# Reading a nanobody's interface with the Tn916 excisionase

The target is the excisionase of transposon Tn916, from Eubacteriales: MTYPKKVMSLKELAEYTGLPKKYFIEAYRSQDNNFAWKMNPGASNSKIMFDTEEFDAWRLRKLKAEVSAMRRRGCGVA

The starting design is a nanobody: QVQLAETGGGLVQPGGARTLSCAASESSGNISEMGWYRQAPGKPRELVAEIANNGRTYYGDSLKGRFTISRDNAANTVNLQMNNLAPEDTALYYCNAYLIGEDGNYKYWGQGTQVTVSS

Predicted structure:
């Protein structure tokens, strides 16, 4: 996916992509999150920033894992 | 709802060391960070250290590298190693859990554990 900036806030990403904020919050919470961080740790209202290249790589890895799991389960619809 | 249980407080001599531990309930899948705050009498509660699910850490400005936060790989336990303790470190230390939501952020607090530094 092509992003307008190398670093974008969670709010900017939700607006740009049209995806729900929940999607990005869940990505931020993941244990393998290597792409997002709080701008001002300790503040109650810190922005969450994303490295868009690392985020896209993470999304691709999750997609590949999901497709592999579906093939092993032998999903029979079609 | 998150429940937090702190251990490890007590009396320590100046220059001494102590480890605080905090366990969160296993129903806490929404936690994004865990950490420690402290409050001395008559002073506001201040951040000591914070650690995110991915291991990223942040420390309060006044600690001068004497404190180290760490997280158990089982996910819901955090430890605070405190070294070279001084009387100004005397405070009630609170474990906290920070949850990020669509409608806002929530902080949950433990009951606190007292650390007292005196000769």
């Amino acid at each position: 996916m092509t992003y307008p900036k190398k670093v974008m806030s969670l709010k900017e990403l939700a607006e740009y992509t049209g995806l729900p904020k929940k999607y990005f919050i869940e990505a931020y919470r993941s244990q393998d999150n290597n792409f997002a961080w709080k701008m001002n740790p300790g503040a109650s209202n810190s922005k969450i920033m994303f490295d868009t290249e690392e985020f896209d790589a993470w999304r691709l890895r999750k997609l590949k894992a999901e497709v592999s799991a579906m093939r092993r389960r032998g999903c029979g619809v079609a | 709802q998150v429940q937090l249980a702190e251990t490890g407080g007590g009396l320590v001599q100046p220059g001494g060391a102590r480890t605080l531990s905090c366990a969160a309930s296993e129903s806490s899948g929404n936690i994004s960070e865990m950490g420690w705050y402290r409050q001395a009498p008559g002073k506001p509660r201040e951040l000591v250290a914070e650690i995110a699910n991915n291991g990223r850490t942040y420390y309060g400005d006044s600690l001068k590298g004497r404190f180290t936060i760490s997280r158990d790989n089982a996910a819901n336990t955090v430890n605070l190693q405190m070294n070279n303790l001084a009387p100004e470190d005397t405070a009630l230390y609170y474990c906290n859990a920070y949850l990020i939501g669509e409608d806002g952020n929530y902080k949950y607090w433990g009951q606190g554990t007292q650390v007292t530094v005196s000769s």

Its CDR1 lies against target Tyr28 and Arg29, while Glu33 and Glu50 form salt bridges with target Lys38. CDR2 stretches from target Arg29 to Pro41, and Ile100 in CDR3 rests on target Ile25, Tyr28 and Ile48.

All structures and outcomes here are computed, with nothing measured in the lab. Numbering is sequential along each chain, not by antibody convention. Substitutions are always in the nanobody, and each candidate is built on and compared with the current lead.

## 1. Position 105

Asn105 in CDR3 grazes target Ser44. What does Asn105 to Leu do?

Prediction: The candidate scores below the start and has no reliable pose. A greasy side chain may suit this polar loop poorly.

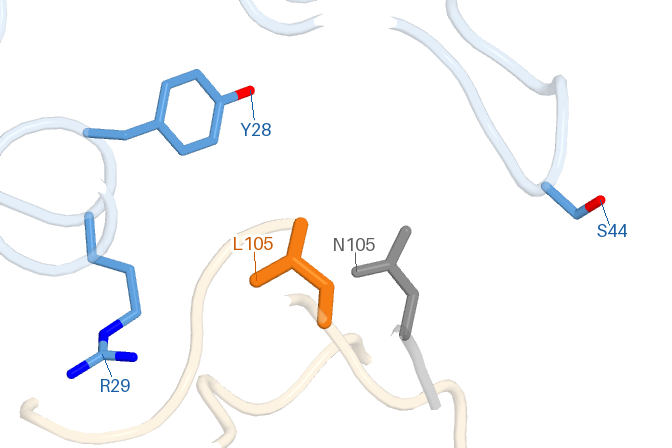
Asn105 to Leu overlaid on the earlier pose near target Ser44, with the old side chain gray, the new orange and target residues blue. Here and below, any dashes link polar atoms that lie close in one sampled model; the text counts only contacts that most of the models share.

## 2. Positions 29, 30 and 57

Gly29 and Asn30 brush target Arg29, while Thr57 has no steady partner. What follows from Gly29 to Ser, Asn30 to Gly and Thr57 to Ala?

Prediction: The candidate comes out ahead and becomes the current lead. These positions' contacts stay much the same and leave the gain unexplained.

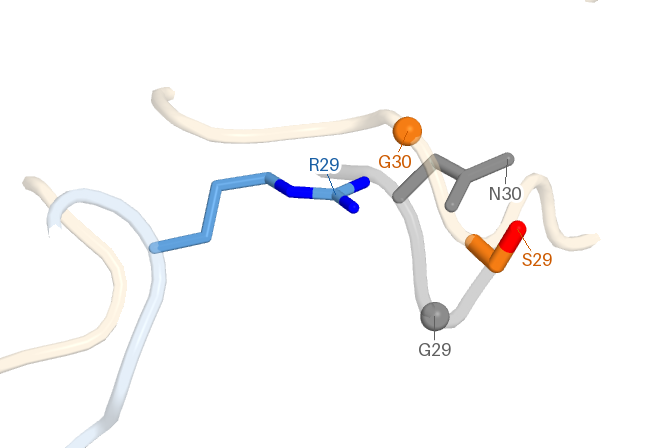
Gly29 to Ser and Asn30 to Gly beside target Arg29.

## 3. Position 33

Glu33 hydrogen-bonds to target Tyr28 and lies against it and Lys38. How does the shorter acid in Glu33 to Asp fare?

Prediction: Predicted affinity increases, and the substitution is kept. Asp33 retains those contacts and forms a salt bridge with target Lys38, while the backbone of Gly30 and Ile31 now bonds to target Arg29. The shorter reach may seat CDR1 more snugly.

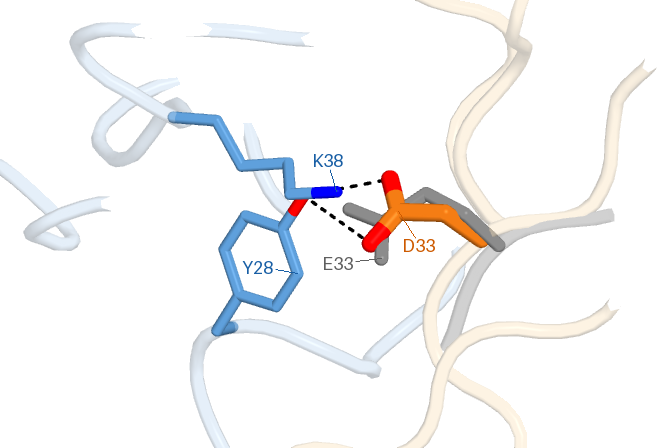
Glu33 to Asp with target Tyr28 and Lys38.

## 4. Position 50

Glu50 in CDR2 forms a salt bridge with target Lys38. What comes of Glu50 to Gln?

Prediction: The candidate scores far below the current lead. Gln50 hydrogen-bonds to target Lys38 and the Pro41 backbone, but these bonds apparently cannot replace the charge pair.

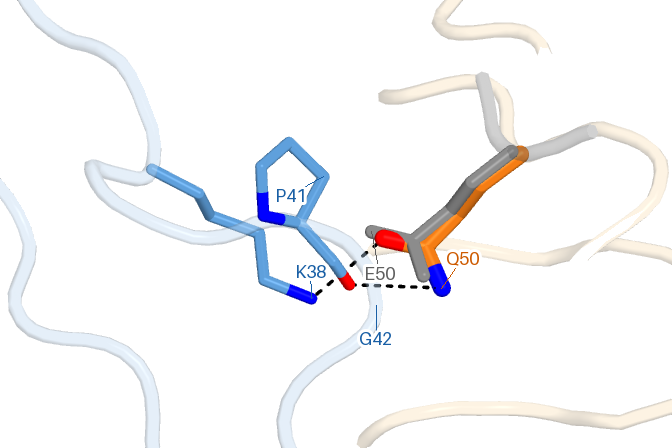
Glu50 to Gln with target Lys38, Pro41 and Gly42.

## 5. Positions 98, 100 and 101

Tyr98 touches target Lys38 and bonds to the Ser46 backbone, Ile100 covers target Ile25, Tyr28 and Ile48, and Gly101 grazes target Ile25. What about Tyr98 to Trp, Ile100 to Leu and Gly101 to Leu?

Prediction: The set is predicted to be harmless, and the current lead stays. Trp98 trades its hydrogen bond for contact with target Ile48, and Leu100 loses target Tyr28. Gains and losses may cancel.

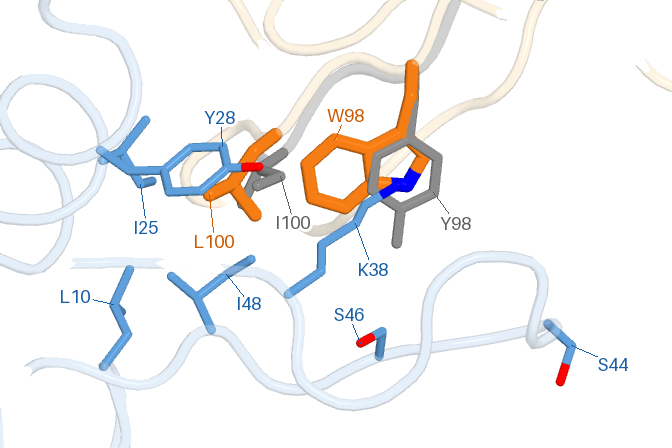
Tyr98 to Trp and Ile100 to Leu among target Ile25, Tyr28, Lys38 and Ile48.

## 6. Position 53

Asn53 rests on target Arg29 and bonds to its backbone. How does Asn53 to Asp fare?

Prediction: Predicted affinity decreases sharply, and no dependable pose emerges. Despite the nearby positive charge, Asp may fail because it cannot donate a hydrogen bond to a backbone carbonyl.

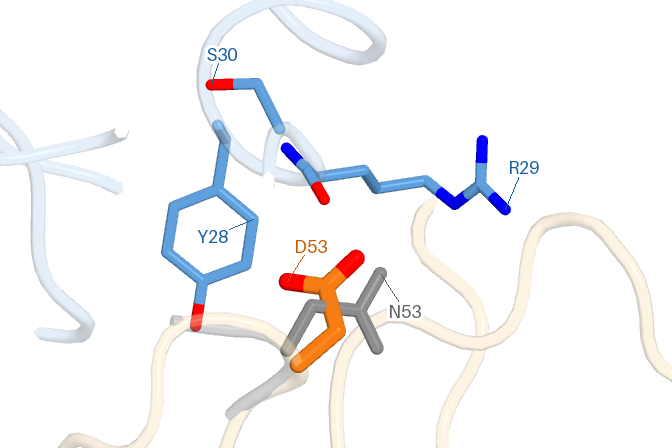
Asn53 to Asp overlaid on the earlier pose near target Arg29.

## 7. Positions 53, 54 and 101

Asn53 holds target Arg29, Asn54 touches target Gln31 and bonds to the Asn33 backbone, and Gly101 grazes target Ile25. What happens with Asn53 to Asp, Asn54 to Gln and Gly101 to Ile?

Prediction: The candidate falls far behind, with its placement uncertain. Asp53 does this alone, so the other substitutions cannot be judged.

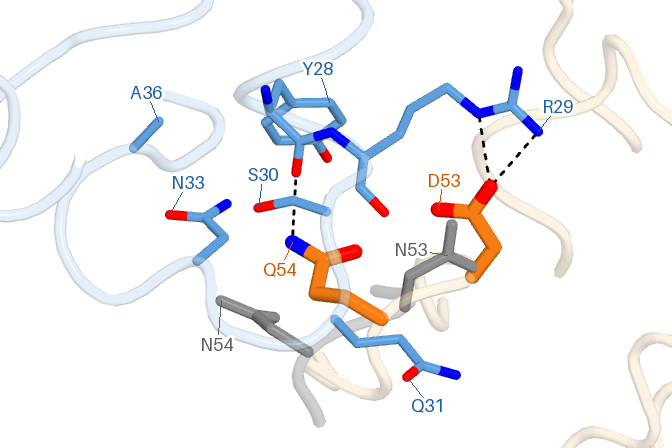
Asn53 to Asp and Asn54 to Gln near target Arg29, Gln31 and Asn33.

## 8. Positions 50, 54 and 56

Glu50 pairs with target Lys38, Asn54 bonds to target Asn33, and Arg56 leans on target Trp37. What do Glu50 to Lys, Asn54 to Tyr and Arg56 to Ala bring?

Prediction: They are expected to hurt badly, and no clear pose results. Repulsion between Lys50 and target Lys38 is a plausible contributor.

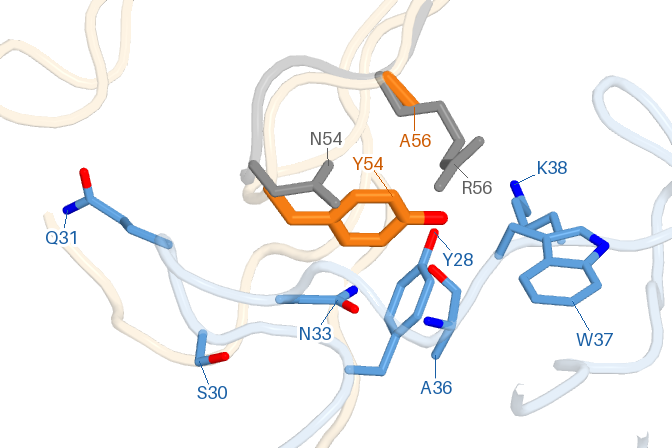
Asn54 to Tyr and Arg56 to Ala overlaid on the earlier pose near target Asn33 and Trp37.

## 9. Position 101

Gly101 only skims target Ile25. What does Gly101 to Leu do alone?

Prediction: The candidate scores about level and is not kept. Leu101 also just skims that residue, suggesting its bulk finds little to grip.

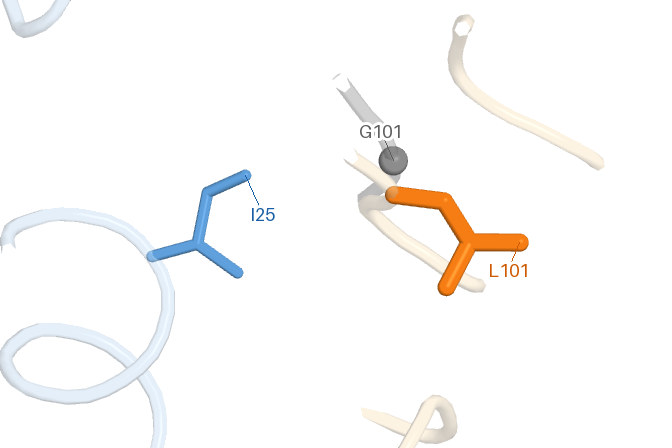
Gly101 to Leu beside target Ile25.

## 10. Positions 53, 98 and 105

Asn53 bonds to target Arg29, Tyr98 to target Ser46, and Asn105 now to target Asn45. How do Asn53 to Arg, Tyr98 to Trp and Asn105 to Gln fare?

Prediction: The trio is predicted to be helpful and gives the new current lead. Arg53 keeps the backbone bond to target Arg29 despite their like charges. Trp98 lies along target Gly42 to Ser44, and Gln105 touches target Asn45 and bonds to the Ser46 backbone. Fuller coverage of that loop may help, though no substitution earns sole credit.

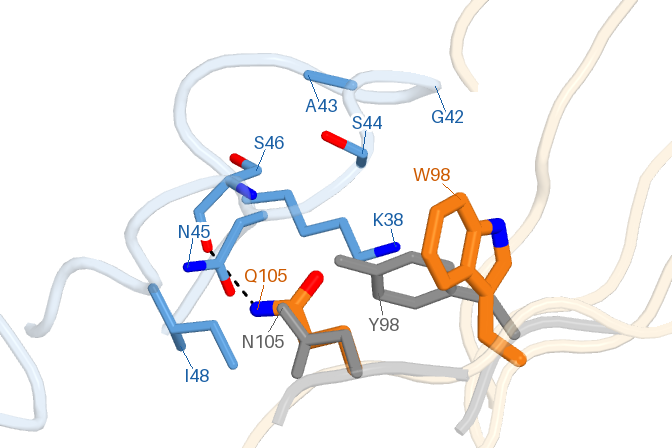
Tyr98 to Trp and Asn105 to Gln along target Gly42 to Ser46.

## 11. Positions 33, 53 and 54

Asp33 engages target Tyr28 and Lys38, while Arg53 and Asn54 bond to the backbone of target Arg29 and Asn33. What follows from Asp33 to Glu, Arg53 to Thr and Asn54 to Ser?

Prediction: The candidate scores far below the current lead and lacks a credible pose. Glu33 allowed a pose earlier, so the shortened CDR2 side chains may be missing their backbone partners.

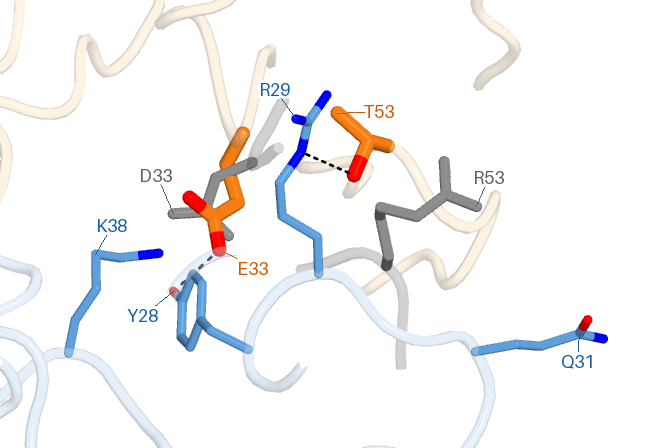
Asp33 to Glu and Arg53 to Thr near target Tyr28, Arg29 and Lys38.

## 12. Positions 31, 32 and 107

Ile31's backbone bonds to target Arg29, Ser32 touches the same residue, and Lys107 bonds to the target Gly42 backbone. What about Ile31 to Leu, Ser32 to Ala and Lys107 to Asn?

Prediction: Predicted affinity increases, and all three are carried forward. Leu31 keeps its bond, Ala32 and Trp98 settle on target Tyr28, and Asn107 bonds to the target Ser44 backbone. Closer packing around the tyrosine may contribute, even though Asp33 loses its packing against target Lys38.

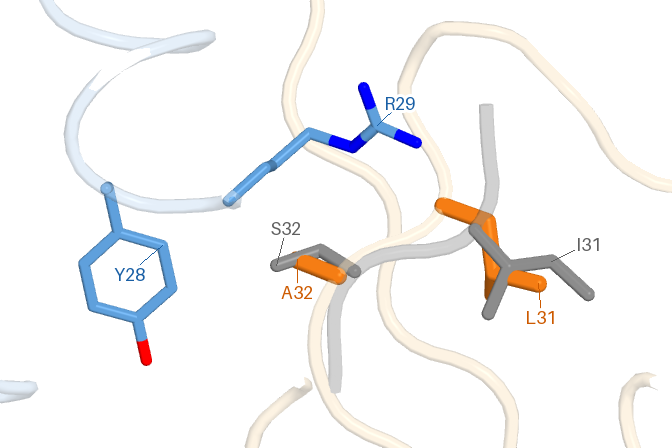
Ile31 to Leu and Ser32 to Ala beside target Tyr28 and Arg29.

## 13. Positions 58, 100 and 105

Tyr58 rests on target Pro41, Ile100 on target Ile25, Tyr28 and Ile48, and Gln105 bonds to target Ser46. What comes of Tyr58 to Leu, Ile100 to Phe and Gln105 to Leu?

Prediction: The candidate comes out far behind. The pose shifts: Phe100 also reaches target Arg29 and Leu105 meets target Tyr28, Lys38 and Ile48, but Leu58, Leu31 and Ala32 lose their contacts. The new hydrophobic packing seems to come at the expense of the existing fit.

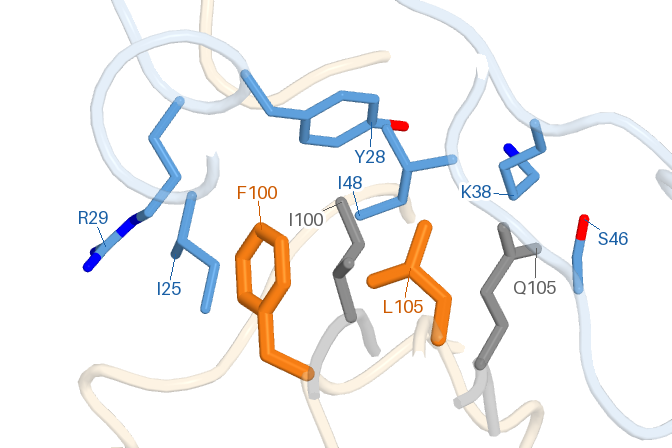
Ile100 to Phe and Gln105 to Leu near target Tyr28, Lys38 and Ile48, with the old binder overlaid on the new pose.

## 14. Positions 33, 54 and 102

Asp33 bonds to target Tyr28, while Asn54 and Glu102 bond to the backbone of target Asn33 and Lys22. How do Asp33 to Phe, Asn54 to His and Glu102 to Gln fare?

Prediction: They are predicted to be very harmful, leaving the pose unresolved. Removing acids that face a lysine-rich surface may be part of the cost.

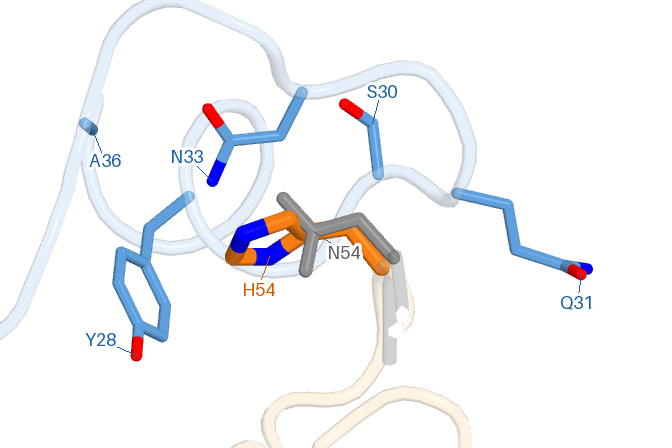
Asn54 to His overlaid on the earlier pose near target Gln31 and Asn33.

## 15. Positions 29, 33 and 52

Ser29's backbone bonds to target Arg29, Asp33 bonds to target Tyr28, and Ala52 grazes that tyrosine. What happens with Ser29 to Gly, Asp33 to Tyr and Ala52 to Val?

Prediction: Predicted affinity decreases steeply, with no trustworthy pose. The larger side chains may crowd target Tyr28.

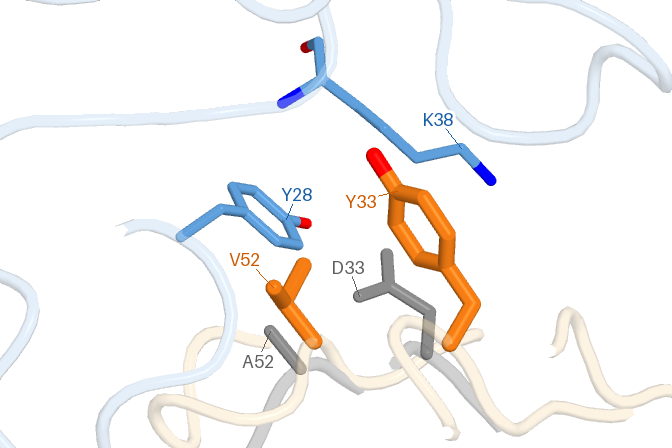
Asp33 to Tyr and Ala52 to Val overlaid on the earlier pose near target Tyr28 and Lys38.

## 16. Positions 31, 100 and 105

Leu31 bonds to target Arg29, Ile100 covers target Ile25, Tyr28 and Ile48, and Gln105 holds target Asn45 and Ser46. What do Leu31 to Ile, Ile100 to Leu and Gln105 to Asn bring?

Prediction: The candidate scores below the current lead. Ile31 and Leu100 keep those contacts, but Asn105 only brushes the loop and Asn107 loses its bond to target Ser44. Shorter reach at 105 is a likely factor.

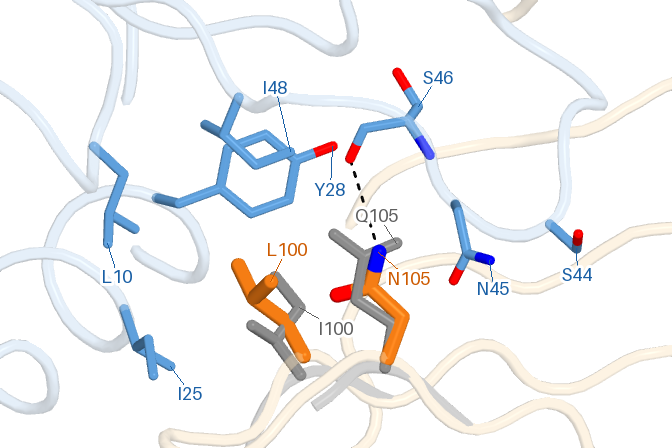
Ile100 to Leu and Gln105 to Asn near target Ile25, Tyr28 and Ser44 to Ser46.

## 17. Positions 29, 31 and 33

The backbone of Ser29 and Leu31 bonds to target Arg29, and Asp33 bonds to target Tyr28. What follows from Ser29 to Gly, Leu31 to Glu and Asp33 to Phe?

Prediction: The set is expected to hurt severely, and no firm pose appears. Every candidate with an aromatic at 33 behaves this way, although none tests it alone.

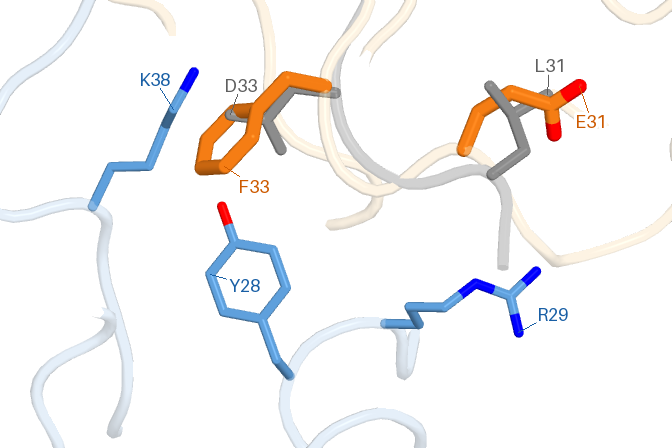
Leu31 to Glu and Asp33 to Phe overlaid on the earlier pose near target Tyr28, Arg29 and Lys38.

## What the predictions favor

Candidate 12 is the best overall, scoring far above the start with a confidently predicted interface: QVQLAETGGGLVQPGGARTLSCAASESSSGLADMGWYRQAPGKPRELVAEIARNGRAYYGDSLKGRFTISRDNAANTVNLQMNNLAPEDTALYYCNAWLIGEDGQYNYWGQGTQVTVSS

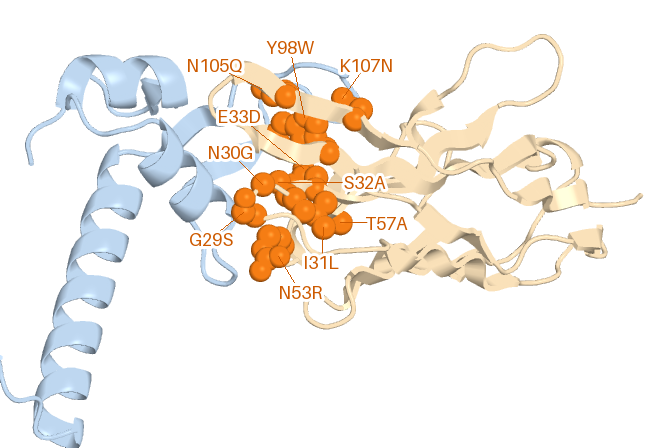
The final complex, with the target pale blue, the nanobody pale orange and side chains that differ from the start as orange spheres.

The predictions favor an acid at nanobody position 50 to pair with target Lys38, and a short acid at 33 to hydrogen-bond with target Tyr28. Ala32, Trp98 and Ile100 supply nonpolar packing around that tyrosine, extending to target Ile25 and Ile48, while Tyr58 covers target Pro41.

Around this core, the favored side chains can donate hydrogen bonds to the target's backbone: Arg or Asn at 53, Asn at 54 and 107, and Gln at 105. CDR1's own backbone holds target Arg29.

The clearest things to avoid are losing the charge at 50, placing Asp at 53 and placing Leu at 105. Aromatics at 33 and replacements for Asn54 also look unfavorable, though they appear only alongside other substitutions.